Notes on a minibinder for ribosomal protein bS6

A tryptophan lay on the face of the target's β-sheet, with a helix of the starting binder resting against it. The target was small ribosomal subunit protein bS6 from Chloroflexota, possibly a single domain of it, and the binder had 67 residues.

Target: MRNYELTVIVSPEVEEEALEGAIDKVKQFVAAGGGQVTNVDIWGRRRLAYPIRKHLEGYYAVIQAQISQEALPELERNLKLSEDVIRYLLVRLDA

Starting binder: GIHLIVTARVRREGEHFTFPVDINLNGRDRRVEAFWPADDPELQAMSAAELEQLVADMISLRILHSQ

The predicted pose of the binder on its target:
Amino acid sequence: MRNYELTVIVSPEVEEEALEGAIDKVKQFVAAGGGQVTNVDIWGRRRLAYPIRKHLEGYYAVIQAQISQEALPELERNLKLSEDVIRYLLVRLDA
Amino acid sequence: GIHLIVTARVRREGEHFTFPVDINLNGRDRRVEAFWPADDPELQAMSAAELEQLVADMISLRILHSQ
């Protein structure tokens, strides 16, 4: 198990009332691999520095979690297949 | 104020663009490692410098959000 921060950007086409549900699915992807989510910080709608799939905005959320190295491929596969997540960045922390 | 410098380098490691990231926040150094899927067509179209800058920008935004 290692400490990670997972930044996700959710499609602006997702309705605001559905945003928490979209983030909950990402948390479930982490948990399915035996990971443990320790914090979720939903930032809300923000302009993107670069367009992503032609979107100029998106919803940012940062998920702090403990994730095993062996679970990362399946987690990433699930994120890639998600219709709601338009980008993610996985950051491995030293602490 | 806040003095923040984030420097990312890119390398391709199998299925990932891997980014060693050096962070200096108010004179204190920290290192993290960031990952993006190497099979993403939008990321494949970006130069190394563009990838490095975008990762550095995302991490900078994350850190500043917490301050």

The tryptophan was target W43, met by L61, R62 and H65 of the binder's second helix. The binder's third strand paired with the target strand carrying L90 and R92, and binder D39, D40 and E42 faced target K80 and R87. All structures and binding changes here were computed by a model, and none was measured. Each mutant was built on the reference, the best design up to that point. Swaps always refer to the binder.

The first mutant carried H16N, R30M and I59H. Seemingly, its predicted affinity was far lower than the reference's. Binder H16 had hydrogen-bonded to target E76, while R30 and I59 only grazed hydrophobic target residues. The mutant could not be placed reliably, so the cause stayed open.

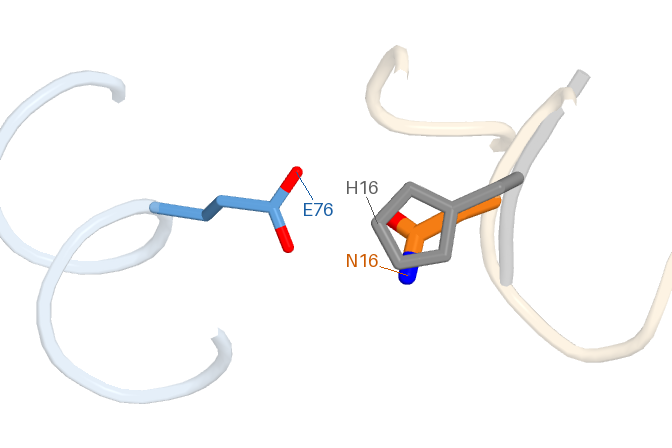
H16N near target E76, with the old side chain gray, the new one orange and target residues blue. Only one of the repeated predictions is pictured each time, with dashes for its possible hydrogen bonds; the text counts only contacts that most of the models share.

For V32Q, E42W and L61Y, the call was that predicted binding went down. Binder Q32 still lay against target V91 and L93, and Y61 added a hydrogen bond to target R46. In the first helix, however, W42 gave up the glutamate's salt bridge to target R87 and its hydrogen bond to the R53 backbone, which may have outweighed that gain.

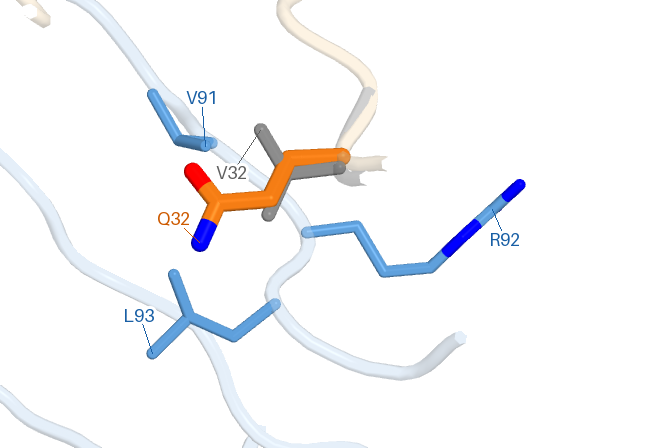
V32Q beside target V91, R92 and L93.

Next came E33F, A34M and E42I; computed affinity decreased sharply. No dependable pose emerged. The swaps removed the acids that had paired with target R92 and R87, and enlarged a small strand residue lying against target L89. Any of these could have unsettled the interface.

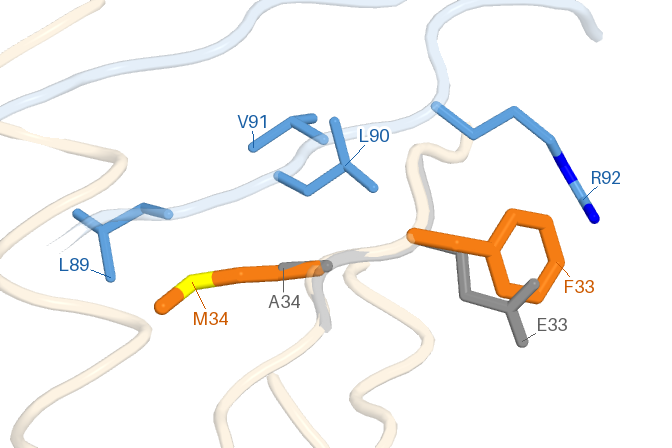
E33F and A34M along target L89, L90, V91 and R92.

With E33M, F35W and L61W, predicted affinity fell steeply. Binder M33 and W35 kept the backbone hydrogen bonds between the strands, and W35 also reached target Y4. But methionine could not form the salt bridge to target R92, and W61 traded target Y60 for R46. Strand pairing alone apparently was not enough.

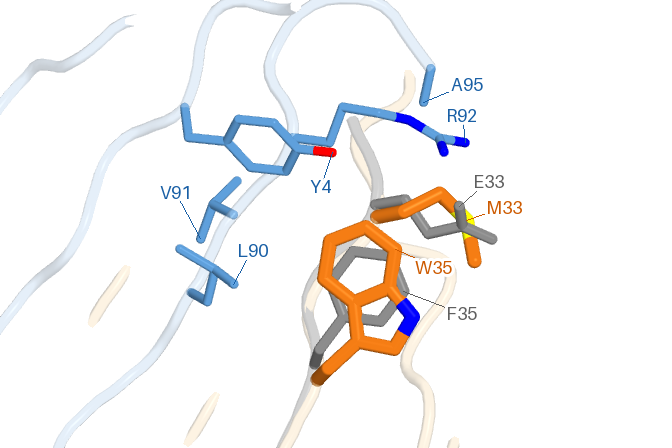
F35W and E33M with target Y4, L90, V91, R92 and A95.

The R30L, W36L and D39M mutant seemed to have higher predicted affinity, and it became the reference. On the third strand, binder L36 kept the tryptophan's contact with target L89 but lost those with R87 and Y88. Neither L30 nor M39 touched the target steadily, so the salt bridge to target K80 disappeared. These losses did not explain the improvement.

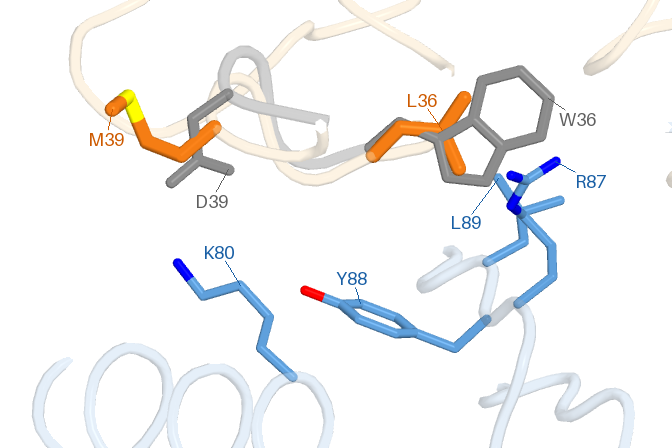
W36L and D39M near target K80, R87, Y88 and L89.

The call for E42M, L54E and L61F was predicted binding far down. Binder M42 stayed against target I52 but lost the salt bridge to R87. E54, in the second helix, picked up that arginine, and F61 added contact with target R46. Supplying the charge from elsewhere did not rescue this combination, perhaps because it put an acid against the ring of target Y50.

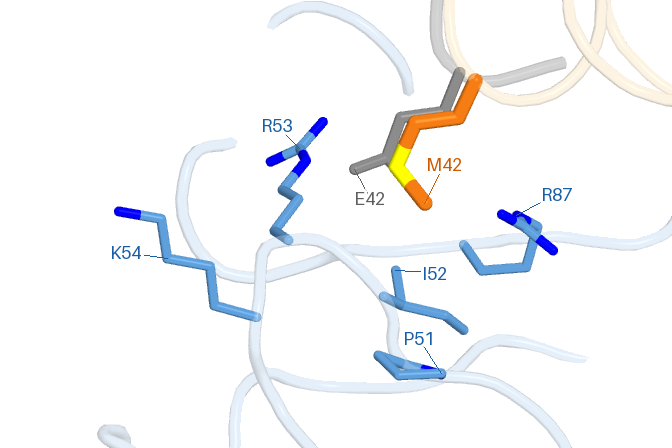
E42M among target P51, I52, R53, K54 and R87.

E42D, M58V and L61V followed, and modelled affinity decreased. Binder D42 paired with target R53 instead of R87 and left I52. V58 still touched target T7 and L89, but V61 reached only W43, losing Y60. All the new side chains were shorter, suggesting that reach mattered along with chemistry.

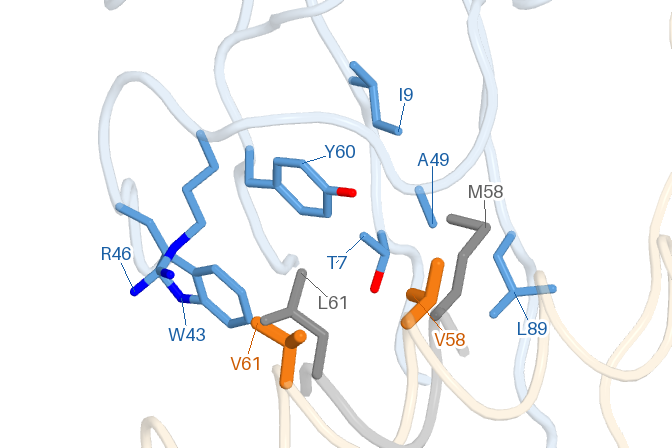
M58V and L61V facing target T7, I9, W43, R46, A49, Y60 and L89.

For E33R, F35P and L61F, predicted affinity fell far below the reference's. The model found no trustworthy placement. Arginine would put a positive charge opposite target R92, and proline lacks the backbone NH used in strand pairing, so it could have broken the link to target L90. Both were plausible causes.

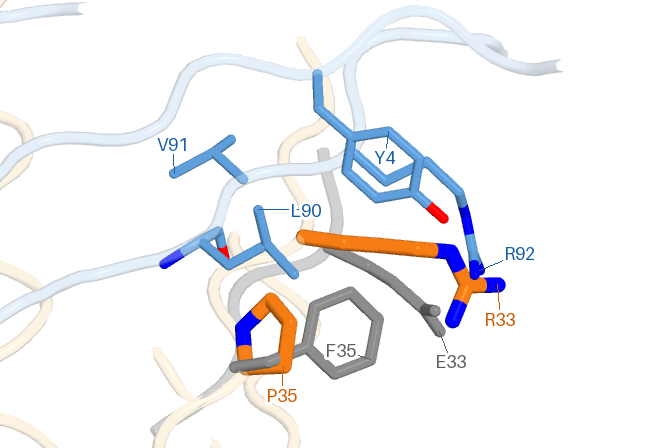
F35P and E33R, laid onto the earlier design's pose, with target Y4, L90, V91 and R92.

With L43E, L54F and H65L, expected affinity appeared much lower. Binder E43, in the first helix, formed a salt bridge to target R87, and F54 touched both that arginine and Y50. L65 stayed against target W43 but lost the histidine's hydrogen bond to it. That loss, or crowding around R87, may have cost more than the new contacts returned.

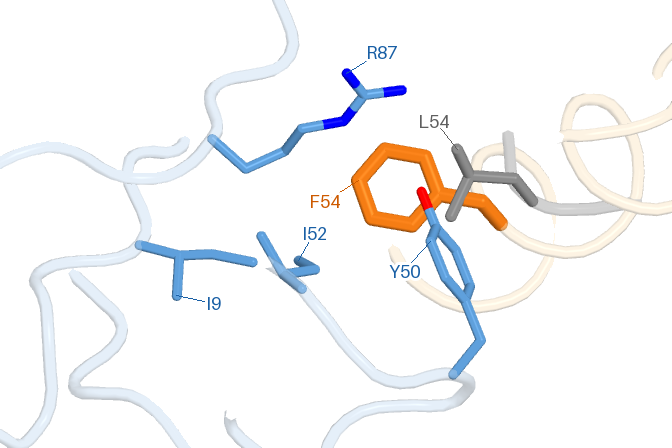
L54F near target I9, Y50, I52 and R87.

For E33N, L36A and R62L, the prediction was binding sharply down. Binder N33 kept its backbone pairing and L62 still lay on target W43 and V62, but the salt bridges to target R92 and E5 were gone. A36 scarcely reached target L89. Losing charge pairs and hydrophobic cover together offered a likely explanation.

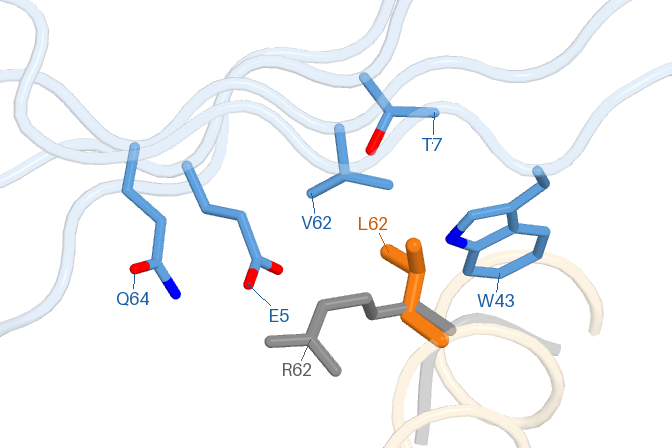
R62L with target E5, T7, W43, V62 and Q64.

Another mutant combined L36F, E42Q and D57E; computed affinity decreased. Binder F36 added contact with target R87, and position 57 still only brushed target A49. Q42 shifted toward target Y50 and the P51 backbone, abandoning the R87 salt bridge. Since glutamine is about the size of glutamate, this hinted that the charge itself was useful.

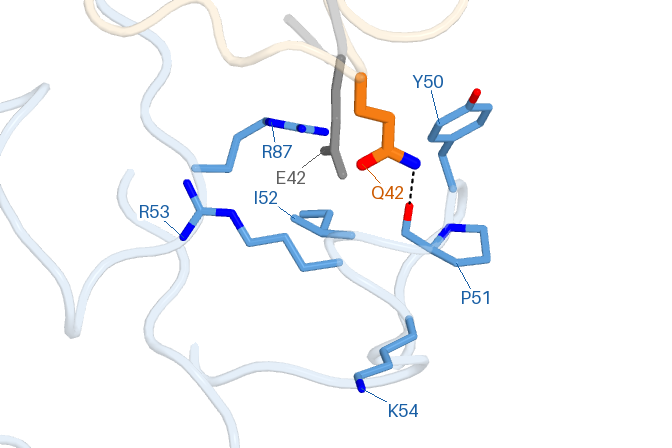
E42Q among target Y50, P51, I52, R53, K54 and R87.

For L54A, L61F and H65Q, predicted affinity fell. Binder A54 still touched target Y50, though with less side chain to bury. F61 added target R46, and Q65 hydrogen-bonded to R46 in place of W43. Extra contact with this arginine again failed to accompany an improvement.

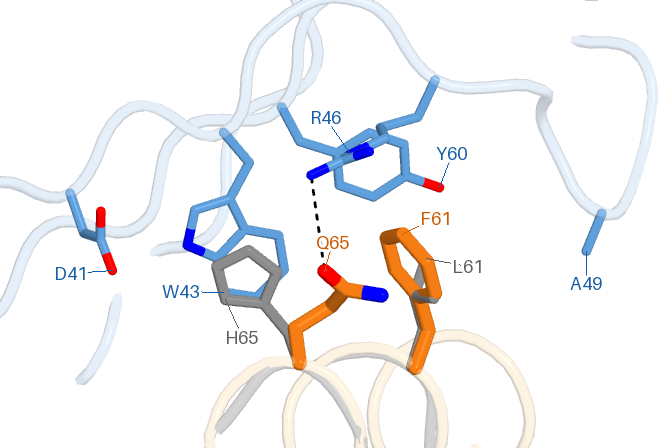
L61F and H65Q around target D41, W43, R46, A49 and Y60.

The P20D, M39D and A56I mutant apparently had higher predicted affinity, and these swaps were carried forward. Returning aspartate to the binder's loop restored the salt bridge to target K80, and binder R62 settled against target E5. Positions 20 and 56 made no steady target contact before or after. The restored charge pair was the simplest explanation, though effects on the binder's own fold could not be excluded.

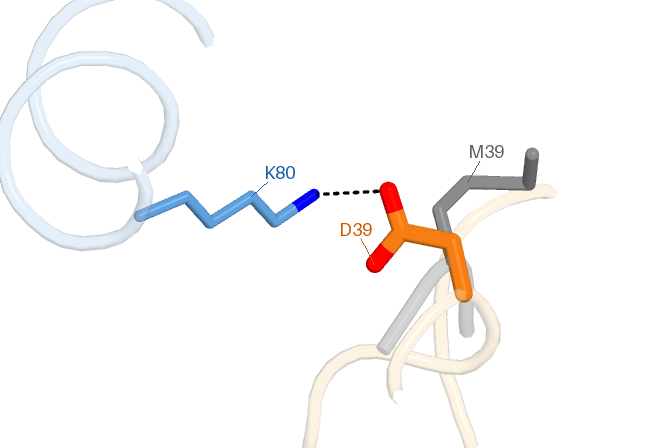
M39D beside target K80.

The call for H3E, T18V and L30R was predicted binding roughly flat, and the reference stayed. Binder positions 3 and 18 remained off the interface, and R30 only skimmed target L93. This suggested that R30L had contributed little to the earlier gain.

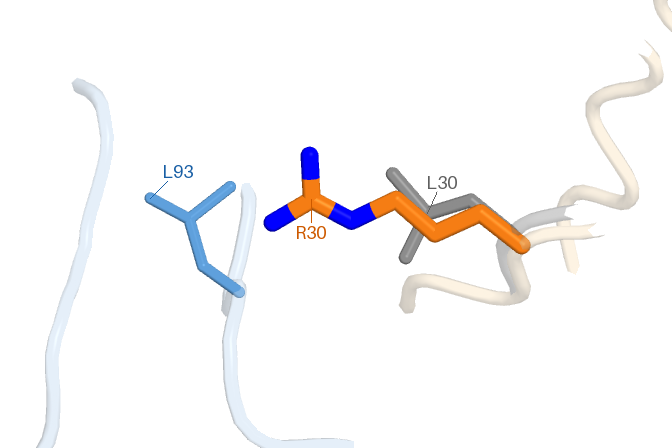
L30R near target L93.

Then came L36Q, I59T and R62K; modelled affinity decreased. Binder Q36 kept contact with target L89 and hydrogen-bonded to the Y88 backbone, while K62 preserved the arginine's partners, including the salt bridge to target E5. T59 remained marginal. The contacts gave no clear reason, although polar side chains near target L89 may have been costly to bury.

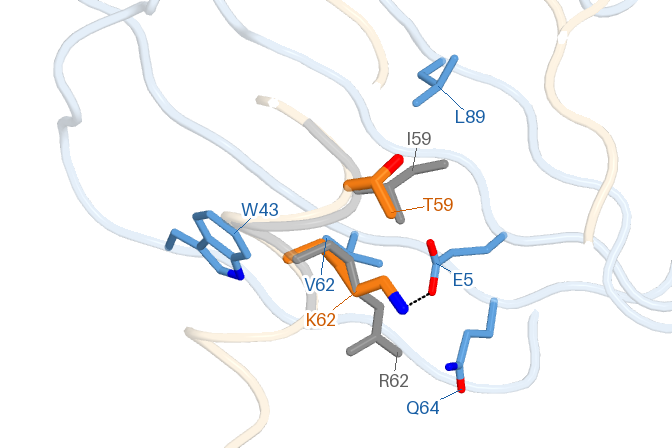
R62K and I59T with target E5, W43, V62, Q64 and L89.

For E42P, L43M and R62N, predicted affinity fell. Binder P42 lost all steady target contact, and binder D40 also let go of target R87, though M43 still touched it. N62 hydrogen-bonded to target E5 and T7 but gave up the salt bridge and the contact with target V62. The loss of charge pairs probably contributed.

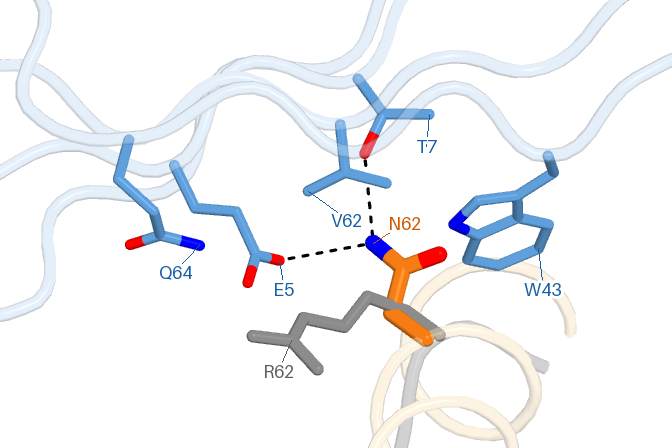
R62N facing target E5, T7, W43, V62 and Q64.

The best design overall differed from the start by P20D, R30L, W36L and A56I. Its predicted binding was far better than the starting binder's, and its interface was modelled with confidence.

Final binder: GIHLIVTARVRREGEHFTFDVDINLNGRDLRVEAFLPADDPELQAMSAAELEQLVIDMISLRILHSQ

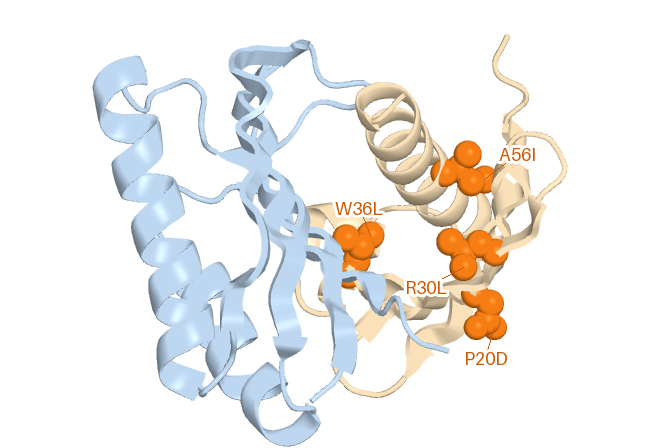
The final complex, with the target pale blue, the binder pale orange and side chains changed from the start as orange spheres.

Because swaps always came in groups, the preferences at single positions remained inferences. The predictions favored a binder strand paired with target L90 and R92 through F35 and E33, with V32 on target V91 and L93 and a medium hydrophobic side chain, leucine, at 36 on target L89. They favored acids opposite the target's basic residues: E33 for R92, D39 for K80, and D40 and E42 for R87. In the binder's second helix, they favored M58 over target T7 and L89, L61 across target W43 and Y60, R62 paired with target E5, and H65 hydrogen-bonding at target W43. Binder H16 also kept its hydrogen bond to target E76.

The changes to avoid, by these predictions, were replacing the glutamates at 33 or 42, putting proline in the pairing strand, making 61 aromatic or shorter, and exchanging R62 or H65. Every mutant with such a swap fared worse, even when it made new contacts.